The starting design was a 119-residue nanobody (VHH) modelled against a T9SS type A sorting domain-containing protein from an unclassified Aureispira.

Target sequence: MMDLSYELPEGLEKGQLVVTSTTGARMTQVALRNNVGQLTLNTKEWVSGIYFATLFCEGQEAKVFKIVIQK

Starting nanobody: QVQLVESGGGLVQAGGSLRLSCAASGSIFGIIIMGWYRQAPGKQRELVATIHSAGITKYADSVKGRFTISRDNAKNTVYLQMNSLKPEDTAVYYCRHTVVNILGPYDYWGQGTQVTVSS

Folding the sequences together gives this model.
């Protein structure tokens, strides 16, 4: 399990987080419903390695973040 | 070394269509976002459309319903189908790829292709 804290830009209250592997394969997709919040990702079936989260918000350019999973 | 090469630009009458292509050269993995930007003279570069590896697309409001972005992952190529072109669409169009690896995300930009729409 992995806990993430987030804050959406510009006071937005809706967003979407998509996590992919280094090859671009989708691992999970989560709706974000608050301007500031926390979410828990189920990473039990993920192998150790580097993943990338892409944050989508209306009116905003998508932002990409690196995530490291170490088991 | 990644180089992006745009093609398909040109001169077209208002109401016409063009299809832009952008291919990445070299061995490249991890292209998570492919996209198109444009810059008209005297204006800032603006987002036109993006397509994510998960299939999510985004469009500028000014092009919704007229432009369609697509990607061919086997060829590392992104396309922009531009229909119902207007003089306001005249700009240099740039291809962008966001590539991910263990060092982080990186952006690569093409050299640009001119699109000119005459009335």
């Amino acid at each position: 399990m992995m806990d993430l804290s987030y804050e959406l830009p510009e006071g937005l209250e809706k967003g979407q987080l998509v996590v992919t592997s280094t090859t671009g394969a989708r691992m999970t997709q989560v709706a974000l419903r608050n301007n500031v919040g926390q979410l828990t990702l189920n990473t039990k079936e993920w192998v150790s390695g580097i993943y990338f989260a892409t944050l989508f918000c209306e009116g905003q350019e998508a932002k990409v973040f690196k995530i490291v999973i170490q088991k | 070394q990644v180089q992006l090469v745009e093609s398909g630009g040109g001169l077209v009458q208002a109401g016409g269509s063009l299809r832009l292509s952008c291919a990445a050269s070299g061995s490249i993995f991890g292209i998570i976002i492919m996209g198109w930007y444009r810059q008209a003279p005297g204006k800032q570069r603006e987002l036109v459309a993006t397509i994510h590896s998960a299939g999510i697309t985004k469009y500028a409001d000014s092009v919704k319903g007229r432009f369609t972005i697509s990607r061919d992952n086997a060829k590392n190529t992104v396309y922009l189908q531009m229909n119902s072109l207007k003089p306001e669409d005249t700009a240099v169009y740039y291809c962008r790829h966001t590539v991910v690896n263990i060092l982080g995300p990186y952006d690569y930009w093409g050299q640009g292709t001119q699109v000119t729409v005459s009335s």

All structures and binding outcomes here were computed, and none was measured. Numbering is sequential along each chain and follows no antibody scheme.

All three binder CDRs met the target. In CDR1, I32 lay against target T20. In CDR2, H52 packed on target V18, T54 and F56 and hydrogen-bonded to T54, while S53, I56 and K58 reached target G24, F56 and C57, respectively. In CDR3, V100, I102 and P105 covered target T22, I50, F52 and V64. Binder R96 formed a salt bridge with target E61, which also accepted a hydrogen bond from framework Y37.

Each candidate was made by mutating the incumbent, the best design so far, and replaced it only if predicted to bind better.

## Candidate 1

V100F and G104L enlarged CDR3, where V100 had packed on target T22 and F52, and G104 had grazed target F52 and K66. The candidate was predicted to bind worse, and the starting design stayed. No reliable binding pose emerged, though the added bulk may have crowded the loop.

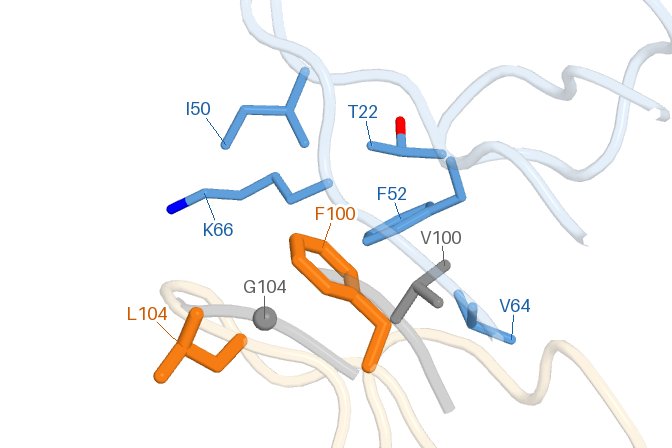
Binder V100F and G104L near target T22, F52 and K66, with old side chains gray, new ones orange and target residues blue. Only one of the repeated predictions is pictured each time, with dashes for its possible hydrogen bonds; only those that persist from model to model count as bonds in the text.

## Candidate 2

F29L in CDR1 accompanied S53I and I56F in CDR2. F29 had lacked steady contact, S53 had hydrogen-bonded to the backbone of target G24, and I56 had rested on target F56.

Predicted to bind better, this candidate became the incumbent. Binder I53 packed on target T20, T23 and G24, binder F56 spread across target V18, R26 and F56, and L29 brushed target T22. Burying more nonpolar surface probably outweighed the lost hydrogen bond, although no mutation could be credited alone.

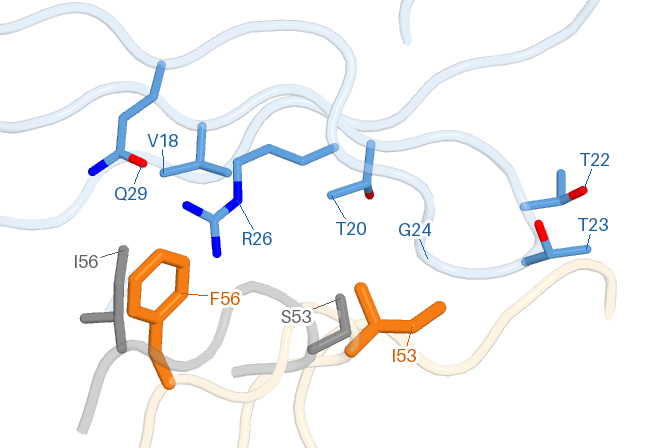
Binder I56F and S53I near target V18, T20, T23, G24 and R26.

## Candidate 3

I32L altered a CDR1 residue now lying on target F52 and V64, while I53L and F56W altered the CDR2 contacts around target T20 and V18. The combination was predicted to bind far worse and could not be placed with confidence. All three residues stayed hydrophobic, suggesting that shape or size mattered too.

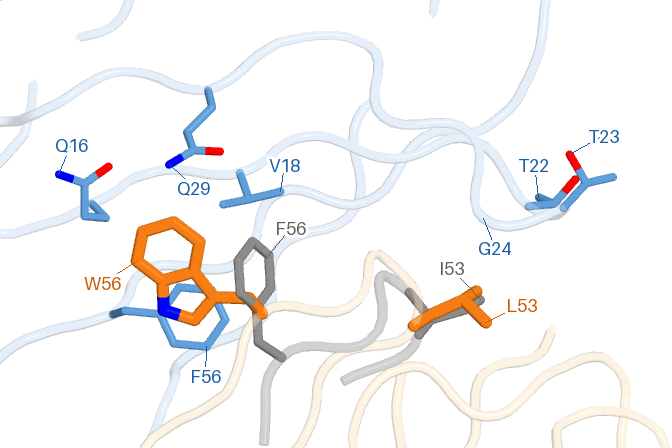
Binder F56W and I53L near target V18, T23, G24 and F56.

## Candidate 4

I32L returned with F56L and G104Q. I32 had touched target F52 and V64, binder F56 had spanned target V18, R26 and F56, and G104 had skimmed target K66. This candidate was predicted to bind worse. L32 kept its partners and Q104 added nothing, but L56 retained only target F56. Leucine apparently lacked the ring's reach, and binder I33, I53 and T98 also lost packing.

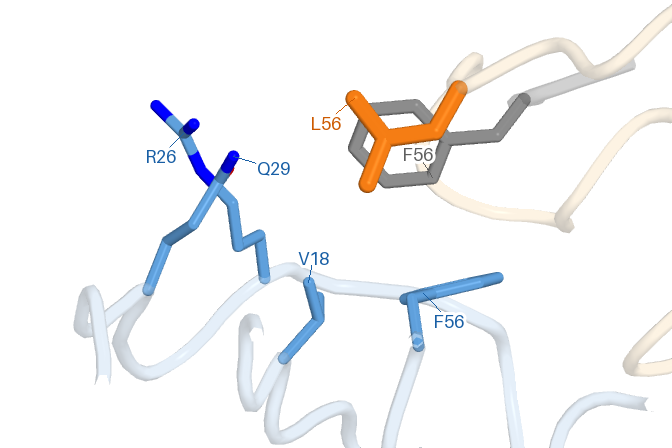
Binder F56L near target V18, R26 and F56.

## Candidate 5

L29M, N101I and G104N changed peripheral positions: L29 had grazed target T22, N101 had no steady partner, and G104 had grazed target K66. The result was predicted to bind worse. Yet N104 hydrogen-bonded to target K66 and binder L103 gained packing on target I50, so the contacts did not explain the decline.

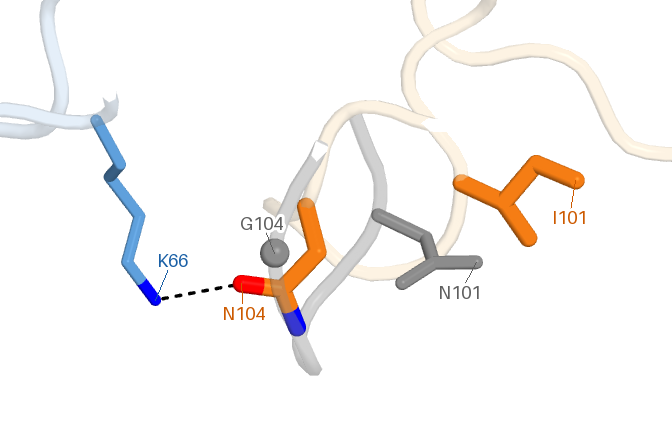
Binder G104N and N101I near target K66.

## Candidate 6

I32L, I33W and P105M replaced CDR1 and CDR3 residues that all packed on target V64. Together they were predicted to bind worse. L32 held its contacts, but W33 lay on target F56 instead and M105 had no steady partner. Despite new hydrogen bonds to target T23 and R26, binder Y37 and R96 lost their bonds to target E61. The larger side chains may have shifted the binder.

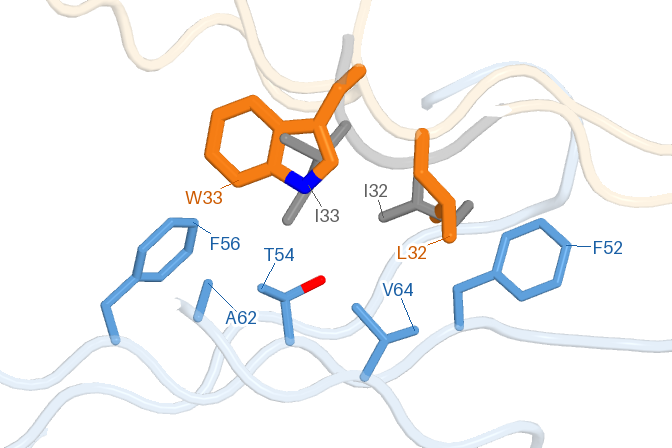
Binder I32L and I33W near target F52, F56 and V64.

## Candidate 7

I53S restored serine where isoleucine had packed on target T20, T23 and G24, and I102Y replaced a CDR3 residue in light contact with target K66. The pair was predicted to bind far worse. No dependable pose was found, so lost CDR2 packing and added CDR3 bulk both remained possible causes.

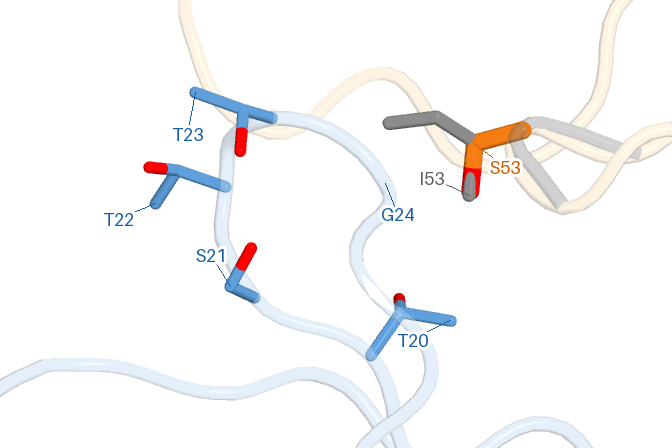
Binder I53S, laid onto the incumbent's pose, near target T20, T23 and G24.

## Candidate 8

V100A, L103G and G104A reshaped CDR3. V100 had packed on target F52, while L103 and G104 had only skimmed target K66.

The candidate was predicted to bind better and took over as incumbent. A100 still packed on target F52, G103 still skimmed K66, and A104 made no steady contact. No new contact explained the gain, but a slimmer loop may have settled more easily against the target's strands.

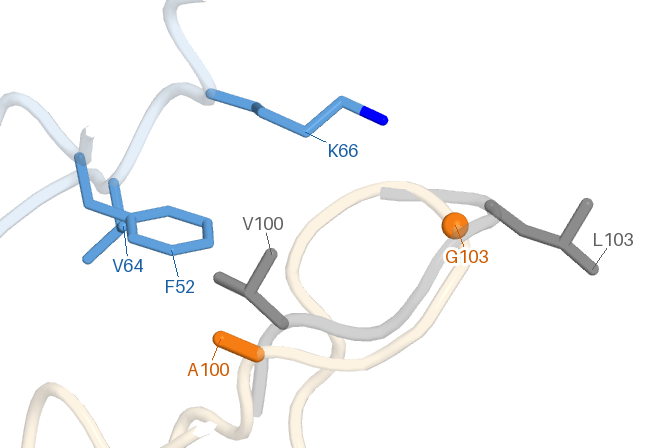
Binder V100A and L103G near target F52, V64 and K66.

## Candidate 9

I33V shortened a side chain resting on target V64, and R96K exchanged the base paired with target E61. These conservative mutations were predicted to bind far worse. K96 preserved the salt bridge, whereas V33 only brushed target A62 and V64. Looser packing at V64 was a plausible cause, though lysine could have contributed.

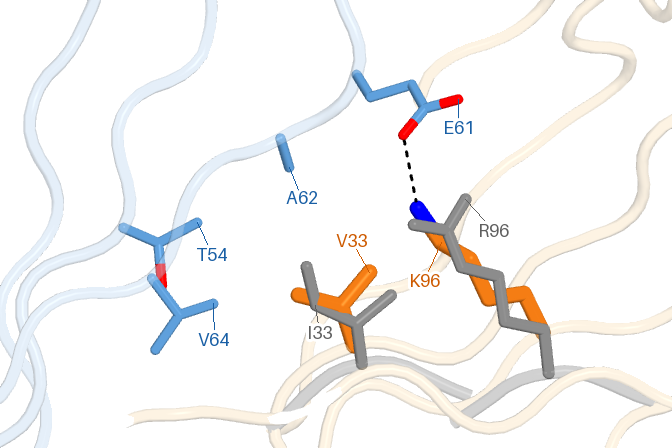
Binder I33V and R96K near target E61, A62 and V64.

## Candidate 10

F56T removed the ring covering target V18, R26 and F56. A100L and G103Y enlarged residues beside target F52 and K66, respectively. Predicted to bind far worse, the candidate yielded no trustworthy pose. It may have suffered from both a thinner CDR2 contact and a crowded CDR3.

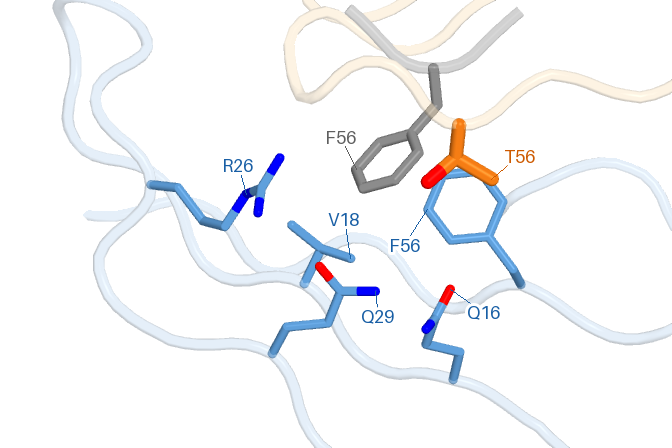
Binder F56T near target V18, R26 and F56.

## Candidate 11

I53S and F56I restored the original CDR2, replacing the isoleucine on target T20, T23 and G24 and the phenylalanine on target V18, R26 and F56. The reversion was predicted to bind far worse. S53 merely grazed target T20 and G24, and I56 kept only target F56. Since L29 was still present, this supported the CDR2 pair as a source of candidate 2's gain.

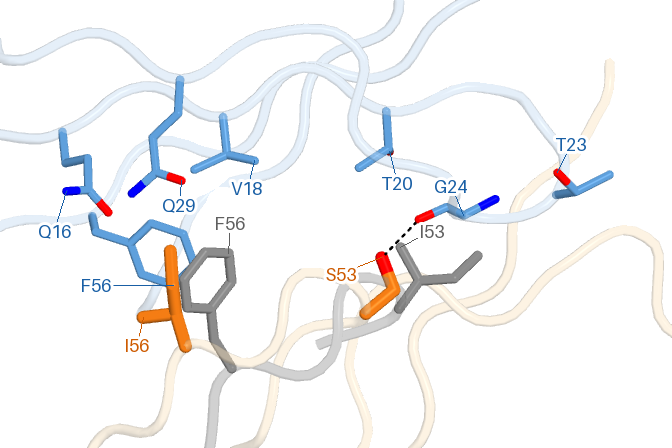
Binder F56I and I53S near target V18, T20, G24 and F56.

## Candidate 12

L29S, F56I and A100I changed a residue in each CDR. L29 had brushed target T22, binder F56 had covered target V18, R26 and F56, and A100 had met target F52. The candidate was predicted to bind worse. S29 lost its light contact, but I56 and I100 kept their predecessors' partners. The contacts explained little, and the difference may have lain in the quality of fit.

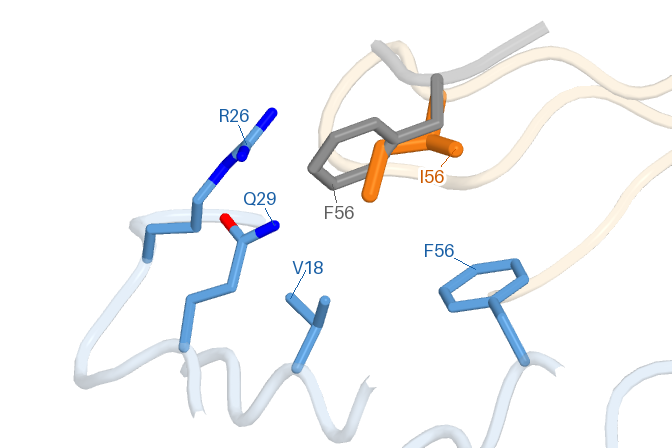
Binder F56I near target V18, R26 and F56.

## Candidate 13

I53S was combined with K58A and A100V. I53 had packed on target T20, T23 and G24, K58 had grazed target Q60, and A100 had rested on target F52. This set was predicted to bind far worse, and its pose was uncertain. Valine at 100 had been tolerated earlier, casting more suspicion on the CDR2 mutations.

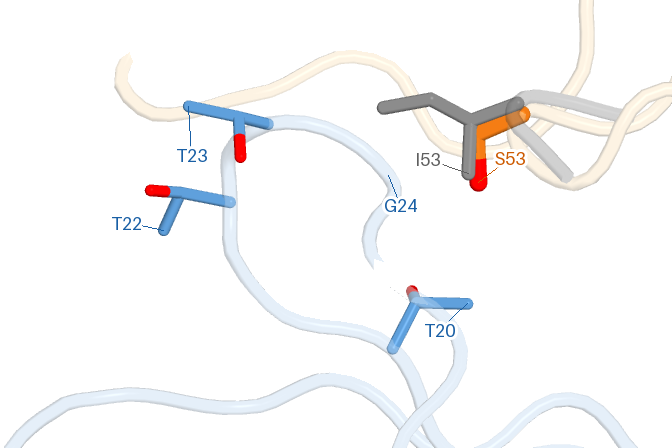
Binder I53S, superimposed on the incumbent's pose, near target T20, T23 and G24.

## Candidate 14

A54S changed a CDR2 residue lightly touching target T20, G24 and R26, while P105R replaced the proline on target F52 and V64. The pair was predicted to bind far worse. S54 still made only glancing contacts, and R105 brushed target E61 and A62 without forming a salt bridge. Binder I33 also left target V64. A long, charged side chain probably suited this nonpolar patch poorly.

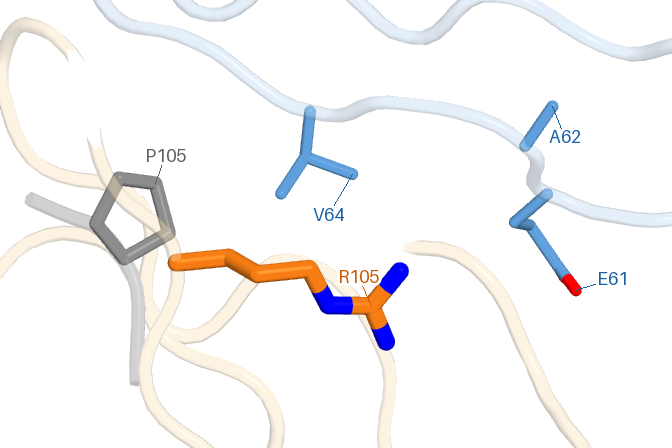
Binder P105R near target E61, A62 and V64, with the old binder laid onto the new pose.

## Candidate 15

L29R, I33G and F56L replaced residues that had grazed target T22, packed on target V64, and covered target V18, R26 and F56, respectively. The candidate was predicted to bind far worse. It had no credible pose, perhaps because nonpolar packing had been stripped from two separate patches.

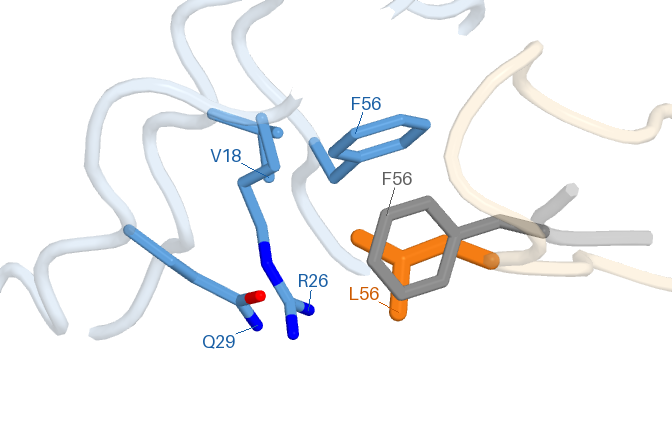
Binder F56L beside target V18, R26 and F56.

## Candidate 16

A100M and P105V altered CDR3 residues that both packed on target F52, with the proline also touching target V64. They were predicted to bind far worse. M100 extended to target K66, but V105 kept only V64. The longer reach may not have made up for losing proline's packing and its restraint on the backbone.

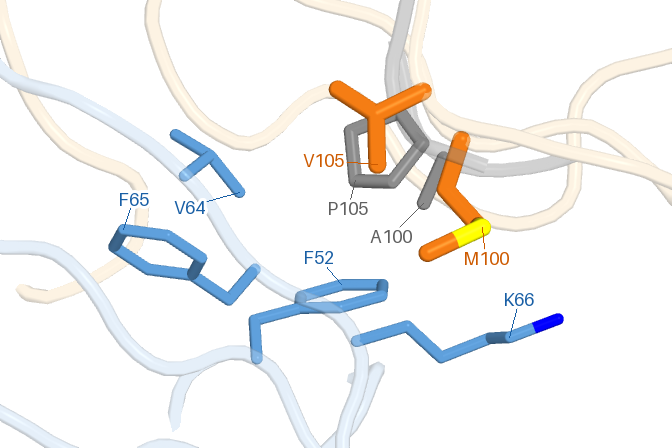
Binder P105V and A100M near target F52, V64 and K66.

## Candidate 17

I53S replaced the isoleucine on target T20, T23 and G24, and A104G trimmed a residue with no steady partner. This candidate was predicted to bind worse. G104 skimmed target F52 and K66, while binder H52 and I102 regained packing on target V18 and I50, respectively. However, S53 only grazed target T20 and G24, making lost packing there the likelier cause.

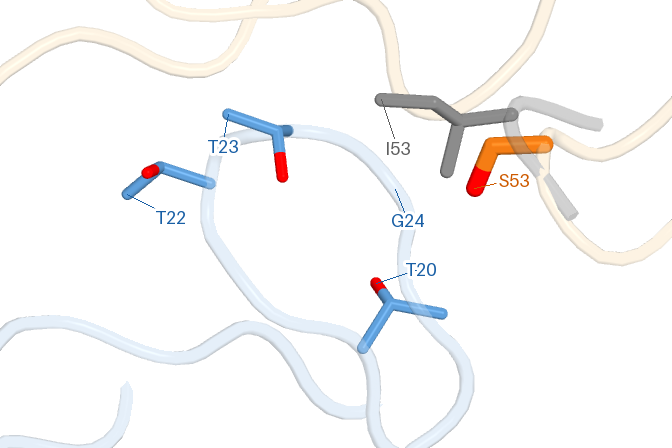
Binder I53S near target T20, T23 and G24.

## Candidate 18

R96H replaced the arginine that formed the salt bridge with target E61, and A104G again trimmed the alanine that lacked steady contact.

The candidate was predicted to bind better and became the incumbent. H96 had no steady partner, but binder Y37 packed on target E61, I102 returned to target I50, and G104 skimmed target F52 and K66. An exposed salt bridge often contributes little because water competes for both charges, so better packing may have outweighed its loss. Neither mutation was tested alone.

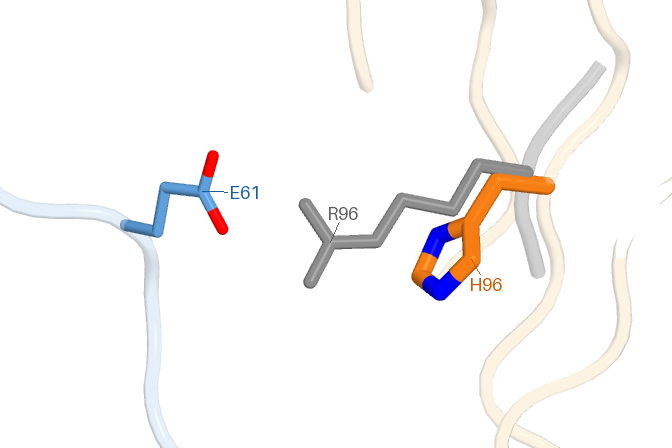
Binder R96H near target E61.

## The resulting design

Candidate 18 was the best overall and was predicted to bind far better than the starting design, with a confidently modelled interface. It carried F29L, S53I, I56F, R96H, V100A and L103G, while position 104 had returned to glycine.

Final nanobody: QVQLVESGGGLVQAGGSLRLSCAASGSILGIIIMGWYRQAPGKQRELVATIHIAGFTKYADSVKGRFTISRDNAKNTVYLQMNSLKPEDTAVYYCHHTVANIGGPYDYWGQGTQVTVSS

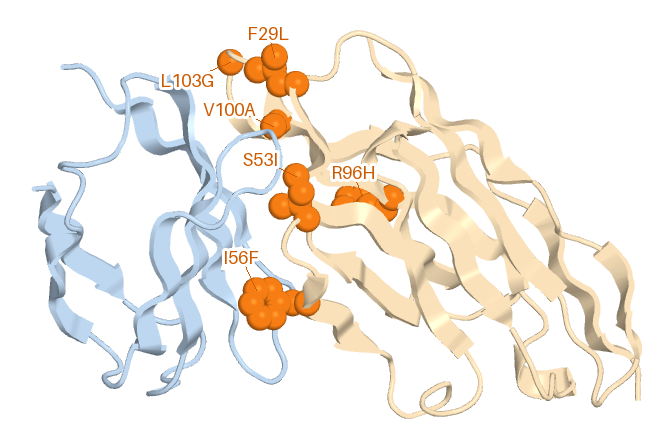
The final complex, with the target pale blue, the binder pale orange and side chains that differ from the start as orange spheres.

## What the predictions favored

The predictions favored closely fitted nonpolar packing on two parts of the target, although each position was judged only alongside other mutations. In CDR2, isoleucine at 53 suited target T20, T23 and G24, and phenylalanine at 56 suited target V18, R26 and F56. Binder H52, never varied, supplied a hydrogen bond to target T54.

The other patch, around target F52 and V64, was covered by binder I32, I33, T98, a small alanine at 100 and proline at 105. Beside it, binder I102 packed on target I50 and made a backbone hydrogen bond to target K66, with glycines favored at 103 and 104. At the edge, binder L29 rested on target T22.

The changes to avoid, on these predictions, were replacing I53 or the binder's F56, disturbing I33 or P105, and adding bulk at 100, 103 or 104. Extra hydrogen bonds did not ensure better predicted binding, and the salt bridge to target E61 appeared dispensable when the nonpolar contacts were kept.